# Design review: a minibinder for the COQ10 START-domain protein of Chloroflexota

The chemical problem at this site is a greasy helix with polar edges. A binder must cover leucines, a tryptophan and a methionine without burying charge it cannot pay for, and must also settle against a neighboring loop rich in proline and glycine, where shape matters and few side chains offer a grip. The target is the coenzyme Q-binding protein COQ10 START domain-containing protein from Chloroflexota; the sequence used may be one domain of it. The binder is an 88-residue minibinder. No laboratory measurement informed this review: the structures and the binding outcomes are all computed predictions.

Target sequence: MIDSTLTIHVDAPPERVFALVADVEQWPRHLPHYRWVRRLRAEGARRTLEMAAWRGLPGLRGRGYPVRWTAVVEPDPAAKVLRFTHIGGPTTGMAVEWRISADGHGAWVTLRHRFRARLPLLAPLYEWVVEHMFIEHIAGRTLRAFKRLAEAAGAEGGP

Starting binder sequence: ERVTMTVTRNRDGSWTVTFRNRRRTLTKTIPKAFAPDQDYAIFYALLWLLRRLRRALRDGGSEAERRFLLNALIAMSRFPAEEKRRQQ

A model of the two together, with the target as the first chain:
């Protein structure tokens, strides 16, 4: 089973950080590794989104390994929590939680992934691939990009 | 038949991944440019194995070849967990 947590500090108000992260349909505008996000359904604040990204790889064969998934996205603005549940694609059943908390002068962003593969013989290999080759790289890149974006908005002339 | 997997970093920084049983040996060398560390070498070897398995299924590869490739994937699933877990 995967239970992976990544944490980054962002020198921006937690409200600004949450607003940027929670606007998931705009991620492709801000995140070069996200190709597109499409809304499939909307039920109040709850969204069902199809999401596509590249996992950049060293070497050649185009731009990296393509990934695509479908997730139900549920924001909790009062708690500054954003939850994803994967309901389609290679990581169906994954639970993802973004938590933004105040740290005096900025915010801690915590990104947790939980996942269990349904492949009895190959589950450890599949989970290893998901954790080490995809979560660590895609989520880490996403966190660093939101840090830059949120901090640039506090300085003049953001991107 | 049980397949064993070995991973070797070559002097030039490339990686050789070998899958072996009594009847077959299958070897892939991954250049340093594609695999800066062991995790990338294992990942590229996995992608390469999956392509071979897909071809064997699509193009009517022998049952022995398909079984070897599946056992290589199983060997891969057992290989790296403890070596990788030396961080905090």
């Amino acid at each position: 089973m995967i239970d992976s947590t990544l944490t980054i500090h962002v020198d921006a108000p937690p409200e600004r950080v949450f607003a940027l992260v929670a606007d998931v349909e705009q991620w492709p505008r801000h995140l070069p590794h996200y190709r597109w996000v499409r809304r499939l359904r909307a039920e109040g604040a709850r969204r069902t989104l199809e999401m596509a990204a590249w996992r950049g790889l060293p070497g050649l064969r185009g731009r990296g390994y393509p990934v695509r998934w479908t997730a139900v996205v549920e924001p909790d603005p009062a708690a500054k929590v954003l939850r994803f549940t994967h309901i389609g694609g290679p990581t169906t059943g994954m639970a993802v939680e973004w938590r933004i908390s105040a740290d005096g002068h900025g915010a801690w962003v915590t990104l947790r992934h939980r996942f269990r593969a349904r492949l009895p013989l190959l589950a450890p290999l599949y989970e290893w691939v998901v954790e080490h080759m995809f979560i660590e790289h895609i989520a880490g890149r996403t966190l660093r990009a939101f840090k830059r974006l949120a901090e640039a908005a506090g300085a003049e002339g953001g991107p | 038949e049980r397949v064993t997997m070995t991973v070797t970093r070559n002097r030039d920084g490339s990686w050789t991944v070998t899958f072996r049983n009594r009847r077959r040996t299958l070897t892939k060398t991954i250049p340093k440019a594609f695999a800066p560390d062991q995790d990338y070498a294992i990942f590229y070897a996995l992608l390469w194995l999956l392509r071979r398995l897909r071809r064997a299924l699509r193009d009517g590869g022998s049952e022995a070849e398909r079984r070897f490739l599946l056992n290589a994937l199983i060997a891969m699933s057992r290989f790296p967990a403890e070596e990788k877990r030396r961080q905090q």

On the target, the helical part of the site runs through L122, L125, W128, V129, M133 and H137, with E131 and H132 alongside. The loop part includes L57, P58, G59 and L60, and R55 sits on a nearby strand. The starting binder was modelled with two helices against this surface. Helix 1 supplied D39, Y40, I42, F43, Y44 and L46; helix 2 supplied L73, M76, S77 and P80. The loop before helix 1 added F34 and P36. Each variant below carried one mutation and was compared with the current lead, which at first was this starting design.

## 1. F34D

Binder F34, in the loop before helix 1, was changed to aspartate, and the calculation strongly disfavored it. In the current lead, the phenylalanine ring packed against target G59. With D34, the model no longer settled on a dependable placement of the binder. A likely reason is that a small, charged side chain cannot replace a large nonpolar ring on this loop. The starting design remained the lead.

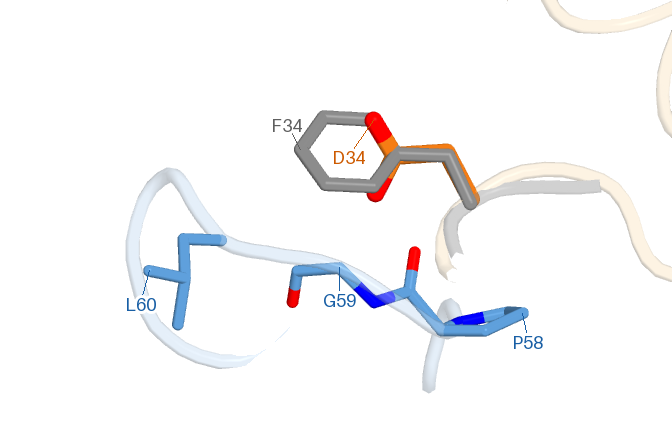
Binder F34D, with the old side chain in gray and the new one in orange, laid onto the earlier design's pose beside target P58, G59 and L60 in blue. Only one of the repeated predictions is pictured each time, with dashes for its possible hydrogen bonds; the discussion ignores those that don't recur across predictions.

## 2. Y40Q

The next variant replaced Y40, on binder helix 1, with glutamine. This too was strongly disfavored by the calculation. Y40 had hydrogen-bonded to target R55 while its ring packed on R55, P58 and M133. Q40 is polar but has no ring, and the predicted complex lost its definition. Polarity alone was probably not enough where the tyrosine had combined a hydrogen bond with broad aromatic contact. The lead did not change.

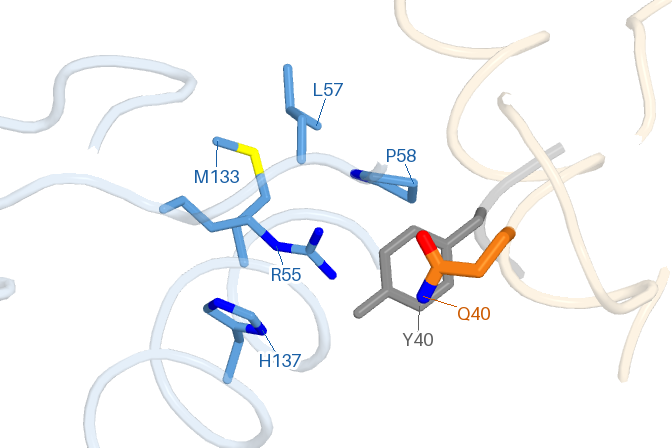
Binder Y40Q near target R55, L57, P58, M133 and H137.

## 3. D39N

At position 39 of helix 1, aspartate became asparagine. The mutation was strongly favored by the calculation, and the variant became the current lead. Both side chains packed on target W128, so the direct contact was kept while the negative charge was removed. Elsewhere, binder F79 gained contact with W128 and binder S77 lost its contact with L125. The inference is that a neutral amide is less costly than a carboxylate against this large aromatic surface.

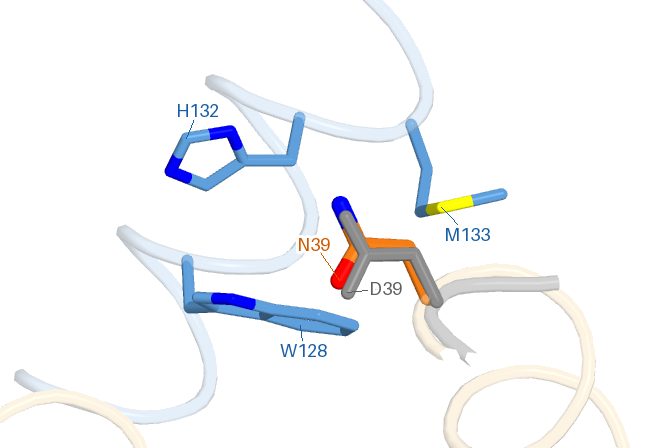
Binder D39N near target W128, H132 and M133.

## 4. L73H

With N39 in place, leucine 73 on helix 2 was changed to histidine, a mutation strongly disfavored by the calculation. L73 had packed on target L122; H73 only grazed L122 and L125. Histidine is more polar than leucine, which plausibly makes it a poor partner for these two leucines. The D39N design stayed in the lead.

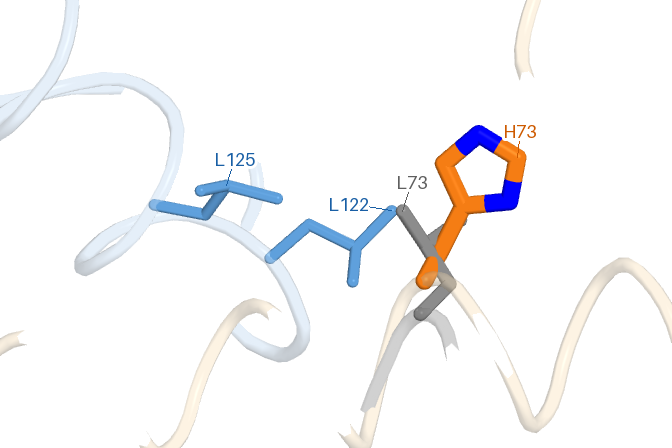
Binder L73H near target L122 and L125.

## 5. F43L

Phenylalanine 43, on helix 1, was shortened to leucine. The calculation strongly disfavored the change, even though leucine is also hydrophobic. F43 had reached target V129, M133 and F134, whereas L43 kept only M133. Binder F34 also lost its contact with G59. The smaller, nonaromatic side chain probably left part of this surface uncovered. The lead was unchanged.

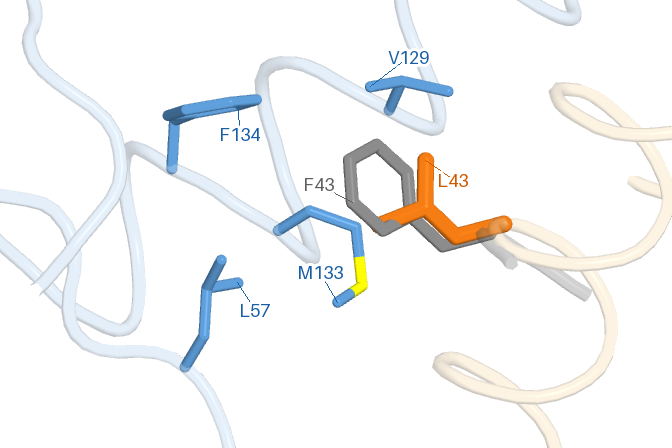
Binder F43L near target L57, V129, M133 and F134.

## 6. F79W

On helix 2, F79 was enlarged to tryptophan, and the result was neutral by the calculation. This happened despite visible losses: W79 did not hold the contact that F79 had made with target W128, the backbone hydrogen bond between binder A33 and target G59 disappeared, and binder L73 left L122. The listed contacts do not explain why the prediction held level. With no gain to carry forward, the current lead kept F79.

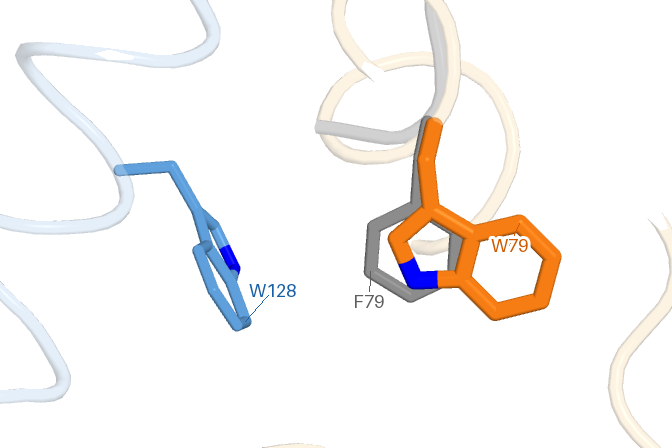
Binder F79W near target W128.

## 7. L46K

Leucine 46, on helix 1, was replaced by lysine, and the calculation strongly disfavored it. L46 had packed on target L125. Once lysine was there, the model gave no trustworthy arrangement of the two proteins. The simplest inference is that a positively charged side chain is badly matched to a leucine surface that offers it no partner. The lead stood.

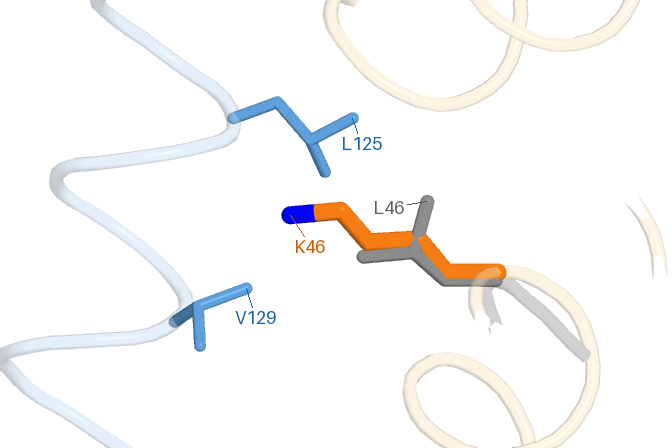
Binder L46K, laid onto the earlier design's pose, near target L125 and V129.

## 8. S77F

Serine 77, on helix 2, became phenylalanine. More hydrophobic surface did not help: the mutation was strongly disfavored by the calculation. S77 had sat against target L122, and with F77 the predicted placement became unreliable. A ring is much larger than a serine side chain, so crowding between the helices is a reasonable inference, though without a dependable pose it cannot be checked. The lead kept S77.

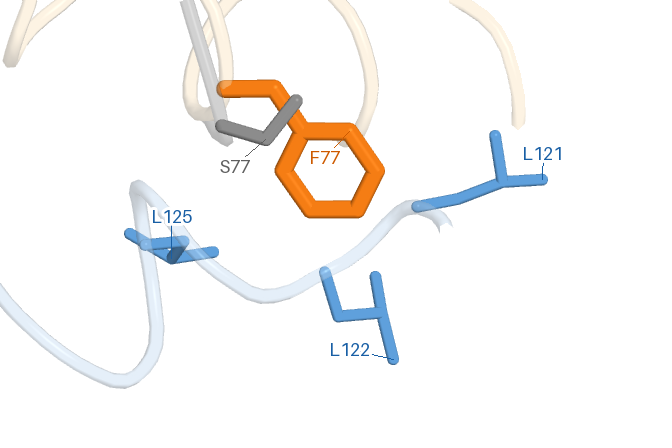
Binder S77F near target L121, L122 and L125.

## 9. N39Y

Position 39 was revisited, this time with asparagine changed to tyrosine. The variant was disfavored by the calculation, although Y39 still packed on target W128 and added H132. In exchange, the backbone hydrogen bond from binder A33 to target G59 was lost, as was the contact between binder L73 and L122. Tyrosine is neutral like asparagine but much bulkier, so its size may have disturbed the fit elsewhere. N39 stayed in the lead.

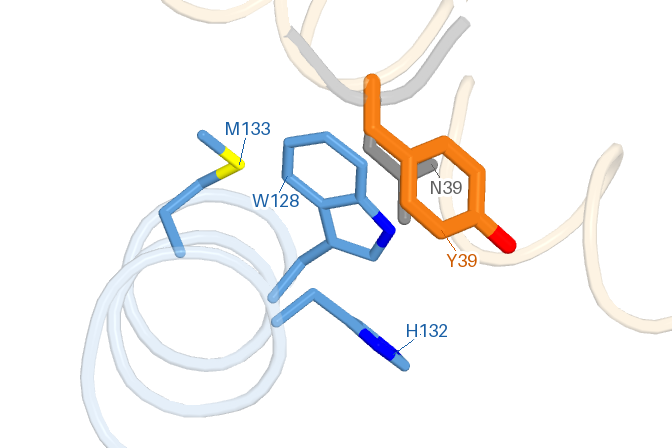
Binder N39Y near target W128, H132 and M133.

## 10. Y40F

Tyrosine 40 was changed to phenylalanine, which removes only the hydroxyl group. The calculation disfavored it, though less severely than it had Y40Q. F40 still packed on target R55, P58 and M133, but the hydrogen bond to R55 was gone. That comparison suggests the ring and the hydroxyl each contribute to the prediction. Y40 was retained in the lead.

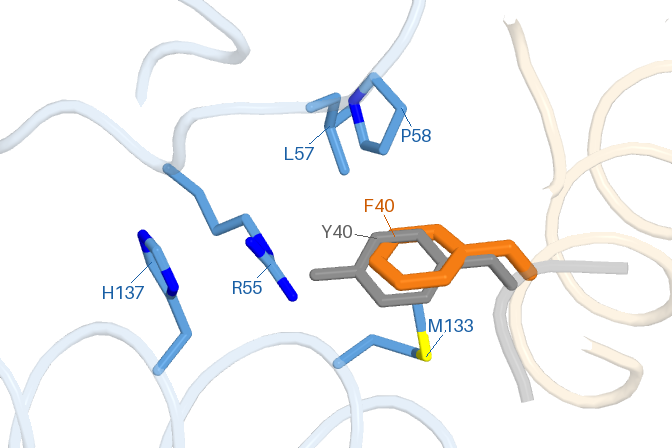
Binder Y40F near target R55, L57, P58, M133 and H137.

## 11. L46Y

Leucine 46 was tested again, now as tyrosine, and was again disfavored by the calculation, less sharply than with lysine. Y46 packed on target L125 and also on V129. Binder L70 gained L121, and binder L73 and S77 gained L125, while binder F79 lost W128. The variant thus gained more contacts than it lost, and contacts alone do not account for the result. Tyrosine's added bulk and polarity may have carried a cost. The lead kept L46.

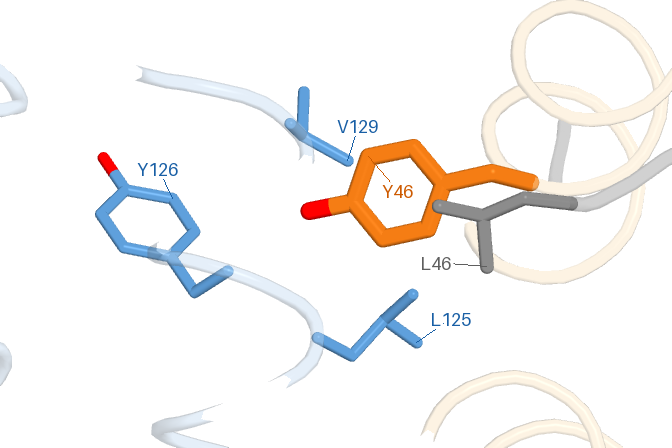
Binder L46Y near target L125, Y126 and V129.

## 12. A33F

Alanine 33, in the loop beside F34, was replaced by phenylalanine. This was disfavored by the calculation. A33 had met target G59 through a backbone-to-backbone hydrogen bond; F33 instead packed its ring on G59, and binder Y40 gained contact with L57. The new hydrophobic contacts did not make up for the change, perhaps because the large side chain displaced the close backbone pairing. The lead was left as it was.

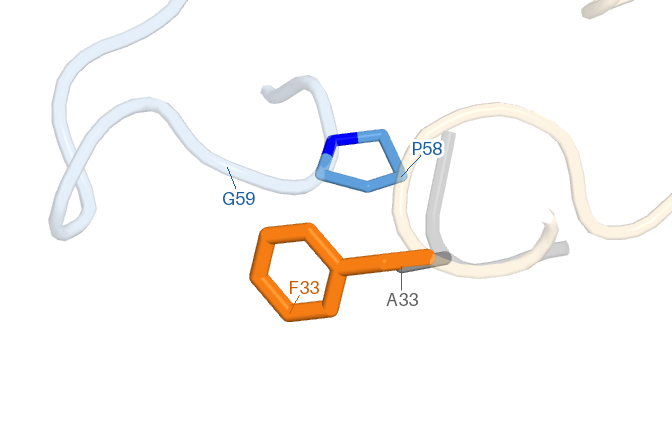
Binder A33F near target P58 and G59.

## 13. P80L

Proline 80, on helix 2, was changed to leucine. The mutation was favored by the calculation, and the variant, carrying both N39 and L80, became the current lead. P80 had packed on target W128; L80 packed on W128 and L125. The S77 side chain gained hydrogen bonds to the backbone of L121 and L125. Binder F43 exchanged V129 and F134 for W128, and binder L73 lost L122. Leucine's longer, flexible hydrophobic side chain plausibly suits this surface better, and unlike proline it does not interrupt helical hydrogen bonding.

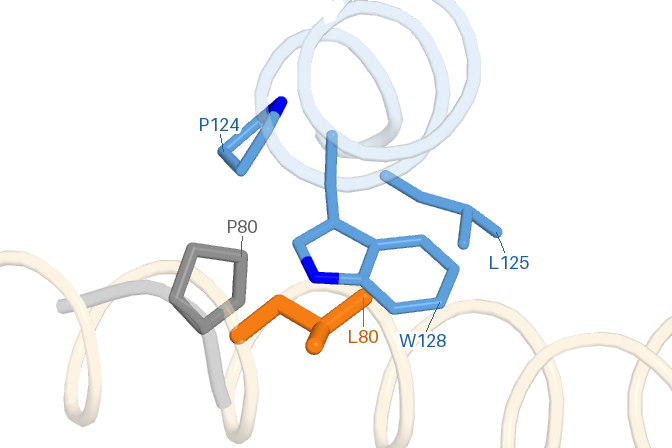
Binder P80L near target P124, L125 and W128.

## 14. E1M

At the binder's first residue, glutamate became methionine, and the calculation scarcely distinguished the variant from the lead. Neither side chain held a steady contact with the target. Removing a charge this far from the interface would not be expected to matter much, and the lead kept E1.

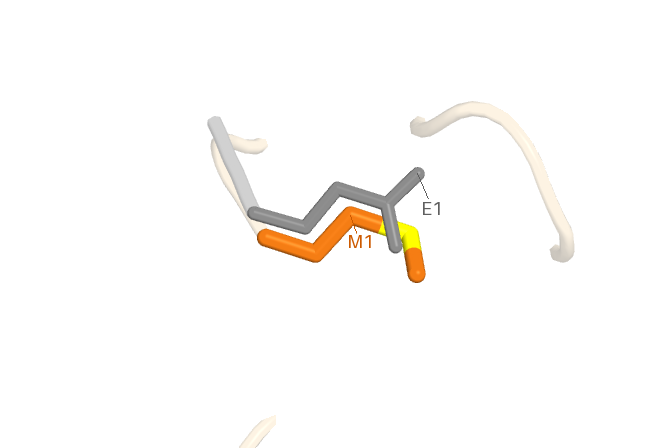
Binder E1M, with no target residue close enough to be drawn.

## 15. F43P

Phenylalanine 43 was changed to proline, and the calculation disfavored it. P43 still packed on target W128 and M133 but lost L57, and the neighboring Y44 side chain lost its hydrogen bond to the backbone of P58. Proline lacks the backbone hydrogen that a helix normally uses, so a local disturbance of helix 1 is a plausible cause. The lead retained F43.

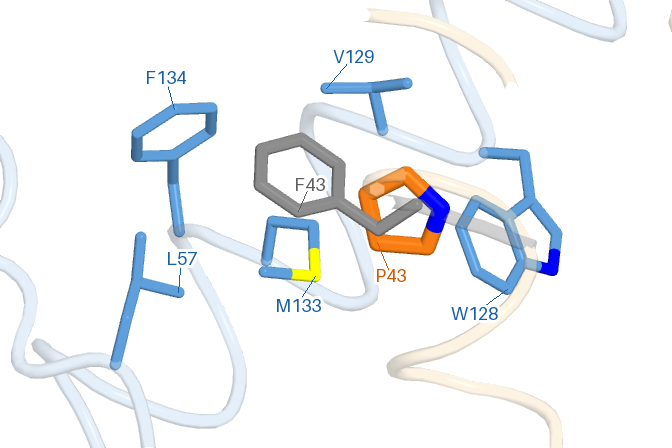
Binder F43P near target L57, W128, V129, M133 and F134.

## 16. E83R

Glutamate 83, on helix 2, was reversed in charge to arginine, with a neutral result by the calculation. E83 had no steady contact with the target, and R83 made only marginal contact with W128. Binder N39 gained a hydrogen bond to W128, yet the prediction did not move appreciably. The lead was not replaced.

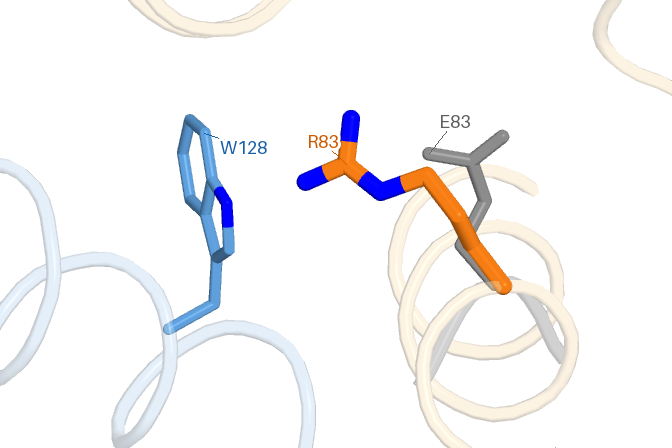
Binder E83R near target W128.

## 17. D59S

Aspartate 59, at the end of helix 1, became serine. It was neither favored nor disfavored by the calculation. Neither side chain touched the target, which fits the absence of an effect. D59 stayed.

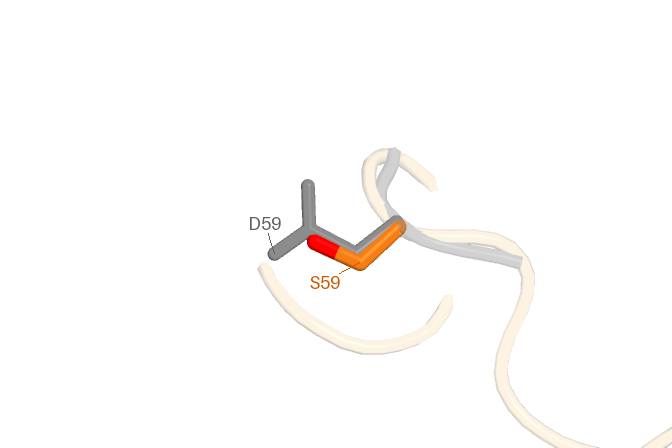
Binder D59S, with no target residue close enough to be drawn.

## The resulting design and what this target wants

The best design overall was the starting binder with D39N + P80L, strongly favored over the start by the calculation.

Final binder sequence: ERVTMTVTRNRDGSWTVTFRNRRRTLTKTIPKAFAPDQNYAIFYALLWLLRRLRRALRDGGSEAERRFLLNALIAMSRFLAEEKRRQQ

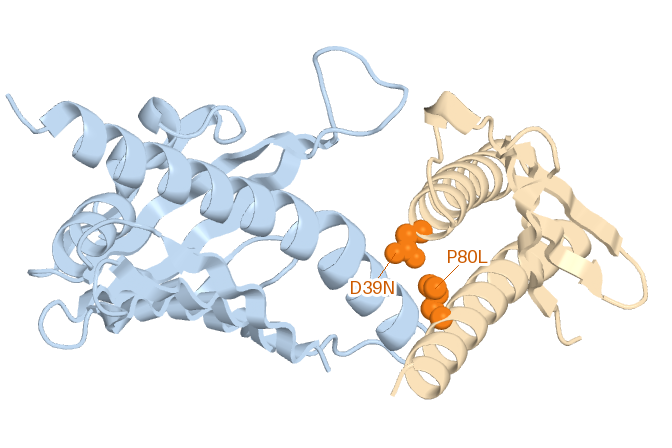
The whole final complex, with the target in pale blue, the binder in pale orange and the side chains that differ from the start as orange spheres.

The predictions favor a binder that covers the target's L125, W128 and M133 with well-fitted hydrophobic side chains and keeps a few precise polar contacts at the edges. On helix 1, position 40 calls for a full tyrosine, since losing the hydroxyl was costly and losing the ring costlier. Position 43 favors phenylalanine over leucine or proline, and position 46 favors leucine over lysine or tyrosine. Position 39 favors a neutral side chain of modest size: asparagine did better than both aspartate and tyrosine.

On helix 2, leucine suits position 80 better than proline. Position 77 favors small serine over phenylalanine, and in the final model its side chain hydrogen-bonds to the backbone of target L121 and L125. Position 73 disfavors histidine, but its contact with L122 came and went among the variants, so that contact alone is not the lesson. Position 79 tolerated either phenylalanine or tryptophan. In the loop, position 34 favors phenylalanine over aspartate, and position 33 favors small alanine beside target G59.

The things to avoid are charge against the leucines and W128, bulk where the helix or loop sits close, and counting contacts as if more were always better. Positions 1, 59 and 83 appear free to change for other purposes, at least for the single substitutions tried. Binder P36, I42, Y44, I74, M76, A81 and K84 also touch the target in the final model, but none was mutated, so their importance remains open.